# Refining a Minibinder Against Arabidopsis SUMO3, One Trial at a Time

The target is the ubiquitin-like domain of small ubiquitin-related modifier 3 (SUMO3) from Arabidopsis thaliana.

Target sequence: AHVILKVKSQDGDEVLFKNKKSAPLKKLMYVYCDRRGLKLDAFAFIFNGARIGGLETPDELDMEDGDVIDACRAMSGG

Starting binder sequence: GSESEYREALRRLTSGMSREQLVEFAATLIAMARPEDPDDGPSLEELRDFAEFLREEAARHPDEREEYLAALEYHERELAELEAQQ

The two are predicted to dock like this:
Amino acid sequence: AHVILKVKSQDGDEVLFKNKKSAPLKKLMYVYCDRRGLKLDAFAFIFNGARIGGLETPDELDMEDGDVIDACRAMSGG
Amino acid sequence: GSESEYREALRRLTSGMSREQLVEFAATLIAMARPEDPDDGPSLEELRDFAEFLREEAARHPDEREEYLAALEYHERELAELEAQQ
Repeated sequence: AHVILKVKSQDGDEVLFKNKKSAPLKKLMYVYCDRRGLKLDAFAFIFNGARIGGLETPDELDMEDGDVIDACRAMSGG
Repeated sequence: GSESEYREALRRLTSGMSREQLVEFAATLIAMARPEDPDDGPSLEELRDFAEFLREEAARHPDEREEYLAALEYHERELAELEAQQ
């Protein structure tokens, strides 16, 4: 089973992803950064006010179709 | 059923998307399907189903037809390349 998630950046850009509910979100995070030519640590990914480390799954976080992950530029390493 | 719910979610979430947004969604589907983690992303069958979805939406929305067809052209080109790598 899959869920369709929206990744929203600070500049208002929105991108959809289809993620298996049992799969870790790390691949979504990697693909988002890679398509922008950025390293994985370029963004902090936030869901329901909590930072996603990448090992969490949509099932574990009770994600549903249309749920939003905020992609925020990381301050360190800049 | 769950197929109907999935198609309804796709229609709802892609509604009103620009050409660039639809192409980017197709791109994330392709990137997530990379064979290195086959259980993490869409299967080839699911990618073909998305092509069918885009074709159906192009027919259903004459005022946005060009946007859906542009995304379909991109998606089919990328899917063919991915299939050739399998």

Every structure and every outcome below was computed by a model; nothing was measured at the bench.

## Trial 1: L29F + A31G

With L29F + A31G, binding was predicted to weaken. Both residues sat on the binder's helix 2. Leu29 had rested against target Lys18, and Phe29 did the same. Ala31 had pressed on target Val31, while Gly31 kept only a light touch there and on Lys27. The binder's Glu46 also lost its salt bridge with Lys18. Glycine has no side chain to fill a greasy contact, which may have contributed, but the two substitutions were not separated. The starting design remained the best design so far.

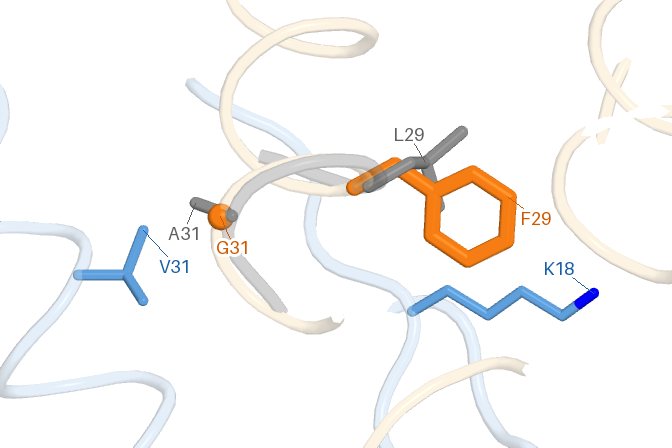
Close-up of L29F and A31G with target residues Lys18 and Val31; the old side chains are gray, the new ones orange and the target's residues blue. Here and below, any dashes link polar atoms that lie close in one sampled model; the discussion ignores those that don't recur across predictions.

## Trial 2: T28W + Y74Q

T28W + Y74Q appeared strongly detrimental to predicted binding. In the best design so far, Thr28 on helix 2 used its side chain to hydrogen-bond the backbone of target Leu16, and it also lay against target Phe17. Tyr74 on helix 4 lightly brushed target Arg35. The model could not settle on a trustworthy placement for the variant, so there were no new contacts to compare. Tryptophan is far bulkier than threonine and may not have fitted, though the pair leaves the blame shared. Neither substitution was kept.

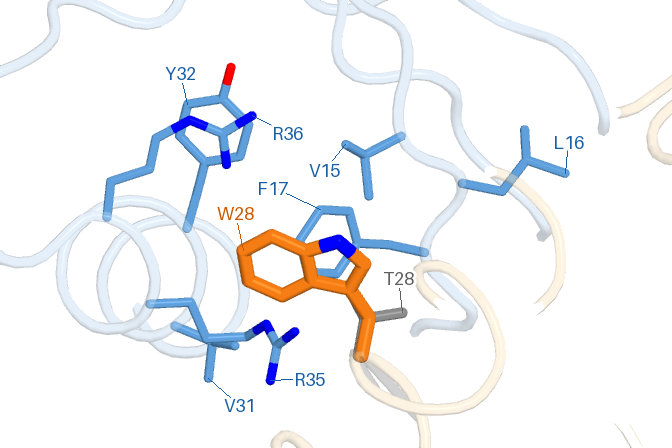
Close-up of T28W with target residues including Leu16, Phe17, Val31 and Arg35.

## Trial 3: Y6E + E46D

So here's the deal with the Y6E + E46D variant: it was predicted to bind the target better. Tyr6, on helix 1, had leaned on target Ile4 and Lys18 and hydrogen-bonded Lys18. Glu6 replaced all of that with a salt bridge to Lys18. On helix 3, Glu46 had bridged Lys18 and hydrogen-bonded target His2; Asp46 kept only the bridge. The binder's Asp40 also lost its contact with target Ala23. A second acid beside a lysine is a plausible source of the gain, but the trial cannot say which substitution mattered. Both were carried forward, giving a new best design so far.

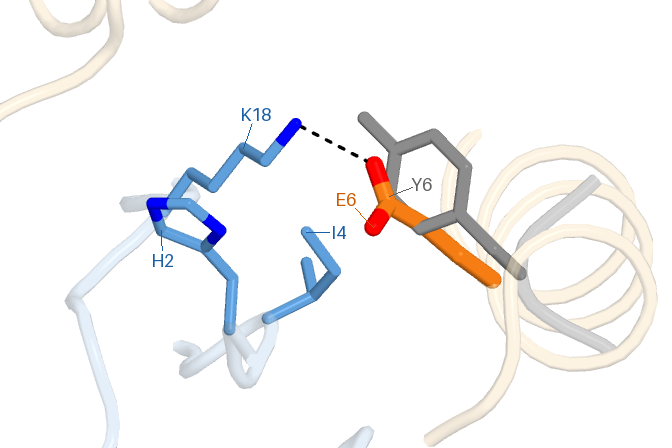
Close-up of Y6E with target residues His2, Ile4 and Lys18.

## Trial 4: T28F + R34Y

With T28F + R34Y, binding was predicted to weaken greatly. Phe28 gave up Thr28's hydrogen bond to the Leu16 backbone. In exchange it touched more of the target: Val15, Phe17, Val31, Tyr32 and Arg35. Position 34, in a loop, stayed only lightly in contact with target Lys27, and the binder's Glu24 lost its packing against Arg35. More contact did not mean better predicted binding here. The large ring may have cost a polar contact that it could not replace, although R34Y was changed at the same time. The best design so far stood.

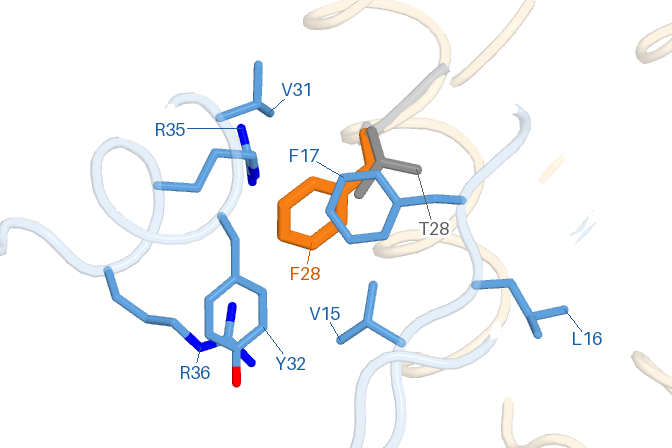
Close-up of T28F with target residues including Val15, Phe17, Val31 and Arg35.

## Trial 5: D40E

D40E appeared inconsequential for predicted binding. Asp40 sat in a loop, where it formed a salt bridge with target Lys20. Glu40 lost that bridge and rested against target Ala23 instead. The substitution kept the negative charge and added only a little length, which may be why so little changed. Asp40 was retained.

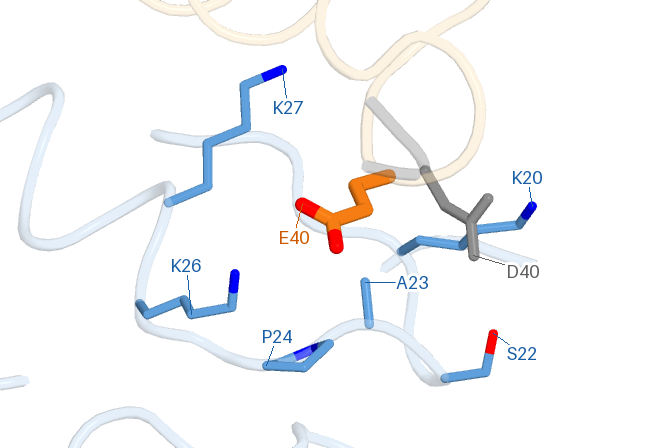
Close-up of D40E with target residues including Lys20, Ala23 and Lys27.

## Trial 6: R34N

So here's the deal with the R34N variant: it was predicted to bind the target better. Arg34 had made only slight contact with target Lys27, and so did Asn34. The visible difference was nearby, where the binder's Asp40 now formed a salt bridge with Lys27. Removing a positive charge from beside a lysine probably eased some repulsion. R34N joined Y6E and E46D in the best design so far.

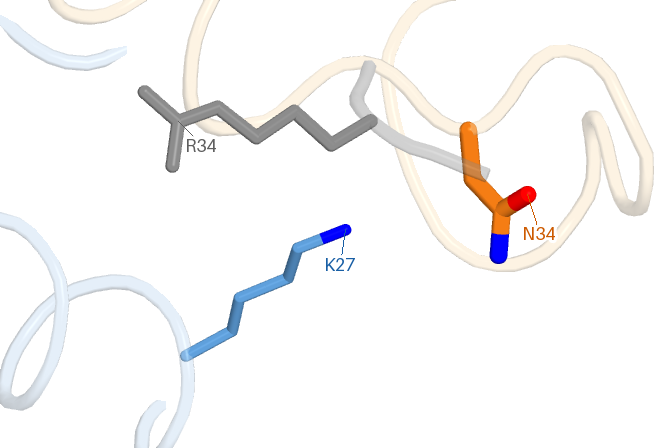
Close-up of R34N with target residue Lys27, the old binder laid onto the new pose.

## Trial 7: E64Q

With E64Q, binding was predicted to hold steady. Glu64 sat in a loop with no lasting contact to the target, and Gln64 had none either. The substitution removed a negative charge, but apparently too far from the target to matter. The best design so far kept Glu64.

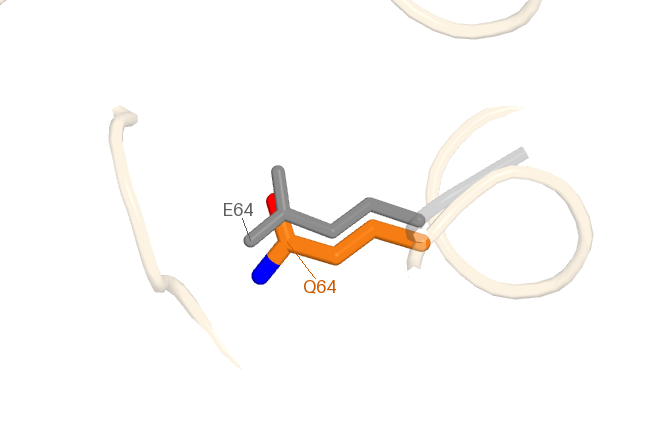
Close-up of E64Q, with no target residue close enough to be drawn.

## Trial 8: D40E

D40E, now tried alongside Asn34, again appeared inconsequential for predicted binding. Asp40 had been bridging target Lys27; Glu40 merely grazed it. Losing the bridge carried no visible cost, perhaps because an acid still sat near the target's lysines. Asp40 stayed.

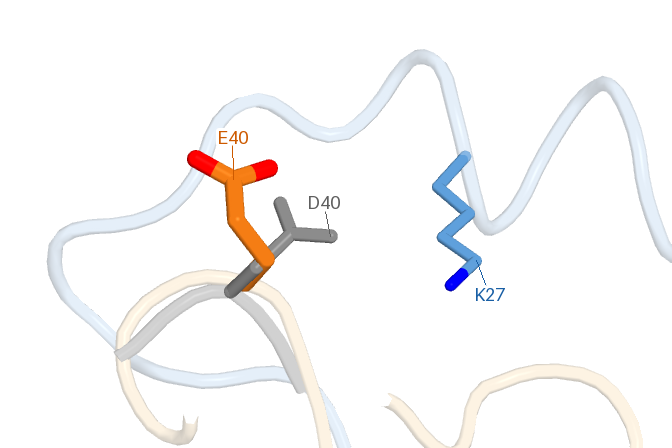
Close-up of D40E with target residue Lys27.

## Trial 9: D39E

So here's the deal with the D39E variant: it was predicted to bind the target about the same. Asp39, in the same loop, had only glancing contact with target Lys20. Glu39 kept that and added an equally faint touch on target Ala23. With the charge unchanged and the contacts so slight, there was little to gain or lose. The best design so far was unchanged.

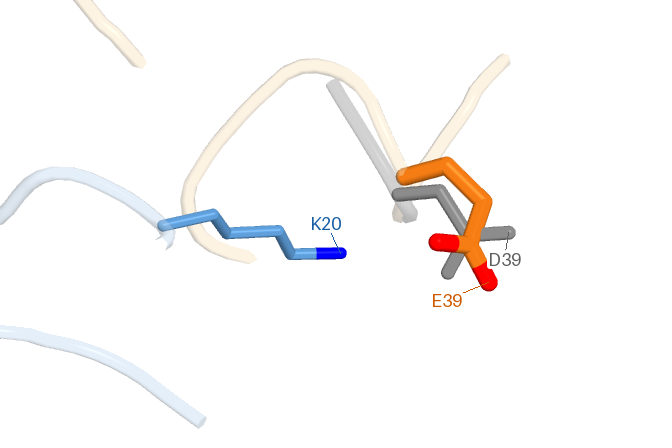
Close-up of D39E with target residue Lys20.

## Trial 10: E24R

With E24R, binding was predicted to hold steady, despite a full reversal of charge. Glu24, on helix 2, had bridged target Arg35 and packed against it and target Val15. Arg24 formed a salt bridge with target Asp13 instead, while the binder's Ala27 lost its contact with Arg35. One charge pairing probably stood in for the other, because this edge of the target offers both signs. Glu24 was retained.

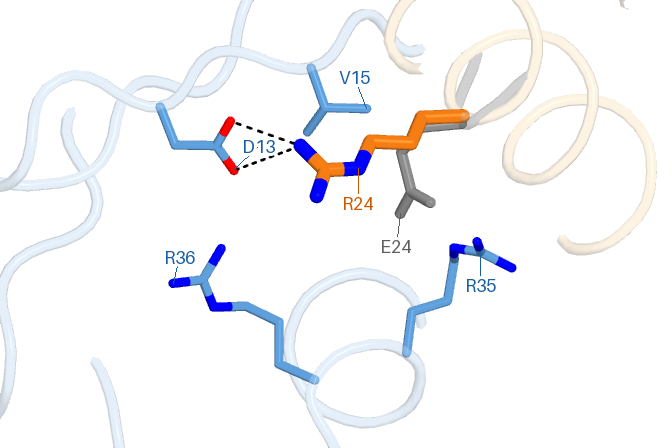
Close-up of E24R with target residues Asp13, Val15, Arg35 and Arg36.

## Trial 11: F25W

F25W appeared strongly detrimental to predicted binding. Phe25, on helix 2, had nestled against target Leu16 and Phe17. Trp25 kept Leu16 but exchanged Phe17 for Ile4, and the binder's Glu24 and Ala27 both lost their packing against target Arg35. Both side chains are aromatic, so size is the likelier problem: the larger ring may have shifted how helix 2 lay on the target. Phe25 stayed in the best design so far.

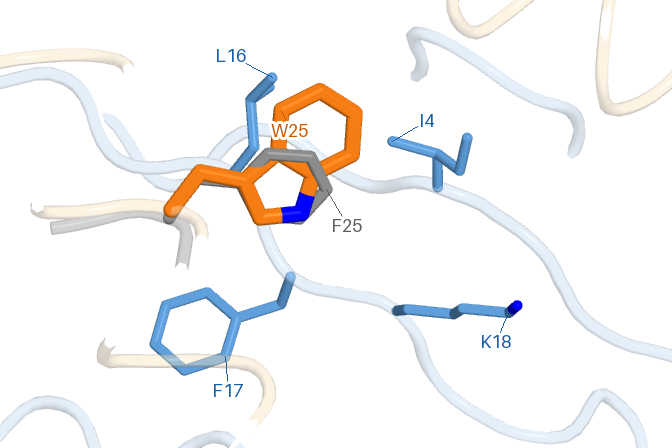
Close-up of F25W with target residues Ile4, Leu16, Phe17 and Lys18.

## Trial 12: D39E + D40E

So here's the deal with the D39E + D40E variant: it was predicted to bind the target about the same. Glu39 still only skimmed target Lys20. Glu40 lost Asp40's salt bridge with target Lys27 and lightly met Lys20 and Ala23 instead. The backbone of the binder's Pro38 gained a hydrogen bond to Lys20, which may have offset the loss. Both aspartates were kept.

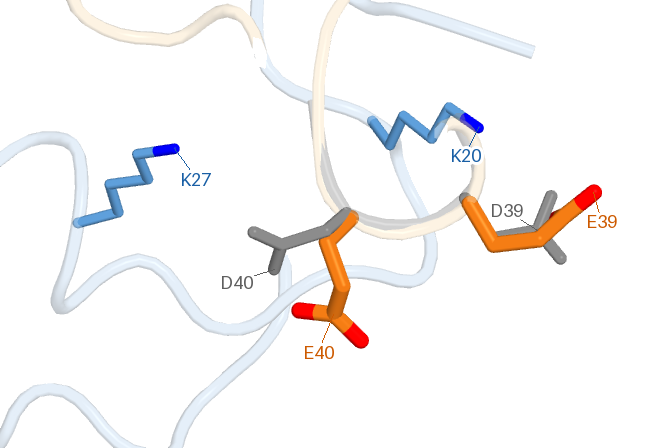
Close-up of D39E and D40E with target residues Lys20 and Lys27.

## Trial 13: M17E

With M17E, binding was predicted to hold steady. Met17, in a loop, had packed against target Leu16, whereas Glu17 made only faint contact with it. An acid is a poor partner for a leucine, so the lack of a penalty suggests that this contact contributed little. The best design so far kept Met17.

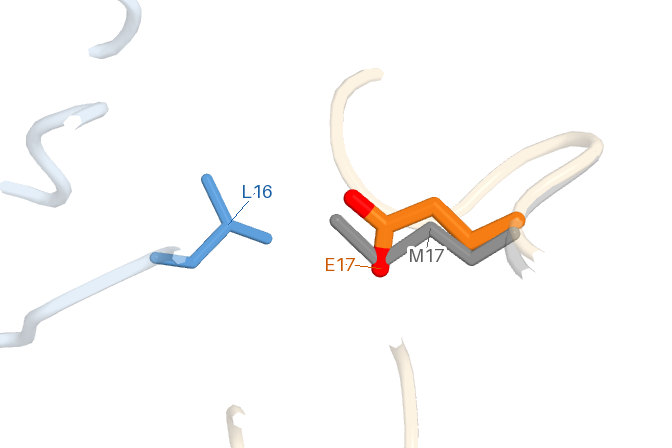
Close-up of M17E with target residue Leu16.

## Trial 14: D37N + D40E

D37N + D40E appeared inconsequential for predicted binding. Position 37, in the loop, had no steady target contact before or after the substitution. Glu40 once more gave up the salt bridge with target Lys27, keeping slight contact with it and with Lys20. Losing one negative charge at position 37 did not register, presumably because it faced no partner. Neither substitution was adopted.

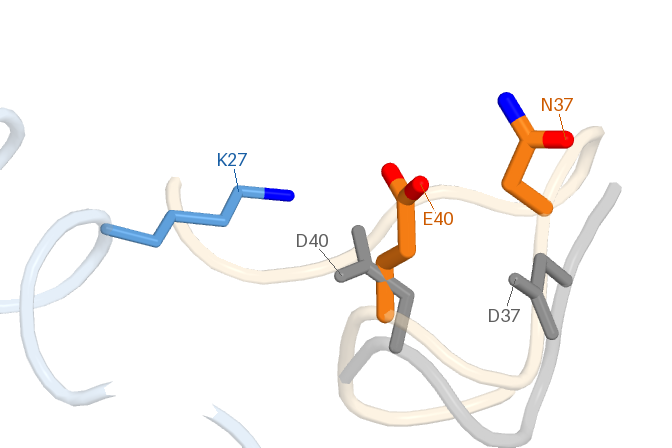
Close-up of D37N and D40E with target residue Lys27.

## Trial 15: A33K

So here's the deal with the A33K variant: it was predicted to bind the target about the same. Ala33, in a loop, had grazed target Lys27, and Lys33 did likewise. Elsewhere, the binder's Asp46 lost its salt bridge with target Lys18. A lysine near a lysine might have been expected to hurt, and the contacts do not explain why it did not. Ala33 remained.

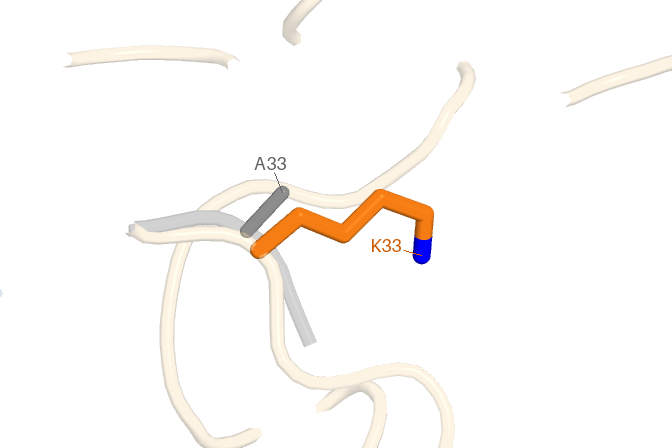
Close-up of A33K, with no target residue close enough to be drawn.

## Trial 16: P42Q

With P42Q, binding was predicted to hold steady. Pro42, in a loop, had only skimmed target His2 and Lys18. The side chain of Gln42 hydrogen-bonded the backbone of Lys18 and packed against that residue, and the backbone of the binder's Pro38 gained a hydrogen bond to target Lys20. Against this, Asp46 lost its salt bridge with Lys18. The new polar contacts may simply have balanced the lost one. The best design so far kept Pro42.

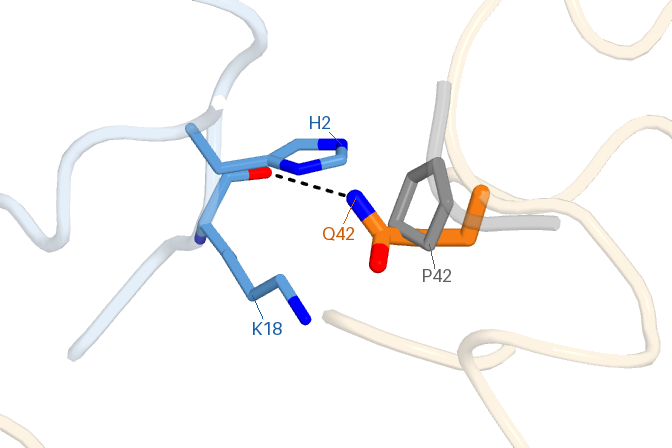
Close-up of P42Q with target residues His2 and Lys18.

## Trial 17: A31Q

A31Q appeared inconsequential for predicted binding. Ala31 had pressed on target Val31. Gln31 did so too, and added a hydrogen bond to target Asp34. That extra bond brought no predicted gain, possibly because an exposed polar group gives up water to form it. Ala31 was retained.

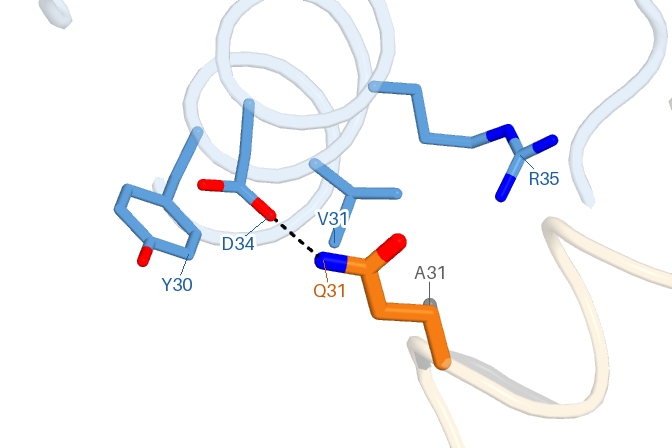
Close-up of A31Q with target residues Tyr30, Val31, Asp34 and Arg35.

## Trial 18: A31Q + Y74R

So here's the deal with the A31Q + Y74R variant: it was predicted to bind the target worse. Gln31 made the same contacts as in the previous trial, where it was neutral alone. That points to Y74R, or to the combination. Tyr74 had lightly touched target Arg35; Arg74 had no steady contact, and the binder's Ala27 lost its packing against Arg35. Two arginines would tend to repel each other. A new hydrogen bond from the backbone of the binder's Gly41 to target His2 did not compensate. The best design so far stood.

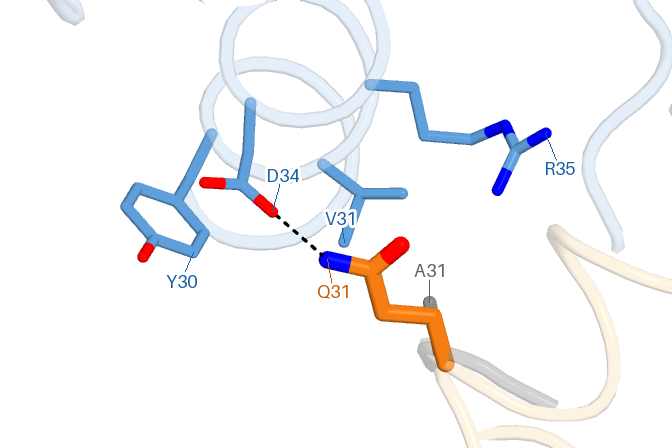
Close-up of A31Q, from the variant that also carried Y74R, with target residues Tyr30, Val31, Asp34 and Arg35.

## Trial 19: S2P + D49E

With S2P + D49E, binding was predicted to hold steady. Ser2 on helix 1 and Asp49 on helix 3 had no steady contact with the target, and neither did their replacements. With nothing at the interface altered, no change is unsurprising. Neither was carried forward.

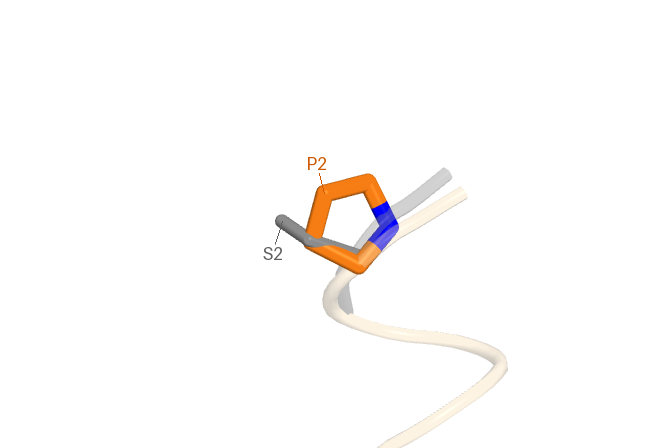
Close-up of S2P, with no target residue close enough to be drawn.

## The final design

The best design overall was the one reached with R34N. It carried Y6E, E46D and R34N, and was predicted to bind far better than the starting design.

Final binder sequence: GSESEEREALRRLTSGMSREQLVEFAATLIAMANPEDPDDGPSLEDLRDFAEFLREEAARHPDEREEYLAALEYHERELAELEAQQ

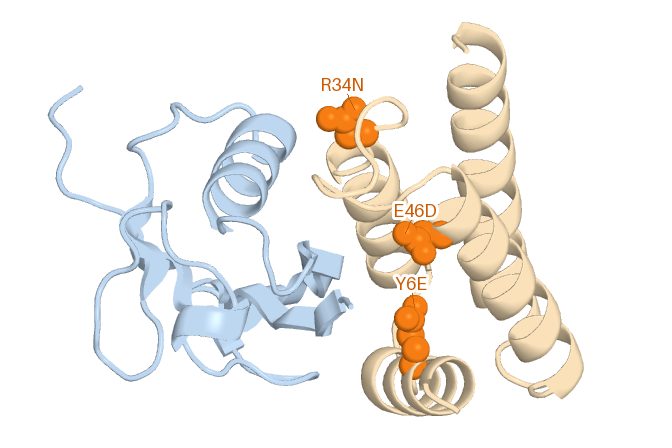
The whole final complex, with the target pale blue, the binder pale orange and the side chains that differ from the start shown as orange spheres.

## What this target wants from a binder

The predictions favor a helix 2 that fits closely over target Leu16 and Phe17. Position 25 wanted phenylalanine, not the larger tryptophan. Position 28 seemed to want a small side chain that can hydrogen-bond, as threonine does; both large aromatics there did badly, though each came with a second substitution. Met32, Leu10 and Leu13 supplied further greasy contact, but were never varied.

Around the target's lysines, the predictions favor acids and disfavor needless positive charge. Glu6 and Asp46 both faced Lys18 and arrived together, so their shares are unknown; the bridge from Asp46 was also lost twice without predicted cost. At position 34, near Lys27, asparagine was preferred to arginine. At position 40, aspartate and glutamate served equally well, so its salt bridge seems dispensable.

Near Arg35, position 24 accepted either charge, but arginine at position 74 is best avoided, with some doubt because it was tested only alongside A31Q. Position 31 tolerated alanine or glutamine; glycine remains unresolved, as does phenylalanine at 29. Position 17 was forgiving, and positions without target contact, such as 64, offered little to gain.

The broadest lesson is that added contacts did not reliably bring better predicted binding. Fit and charge at the right positions appeared to matter more.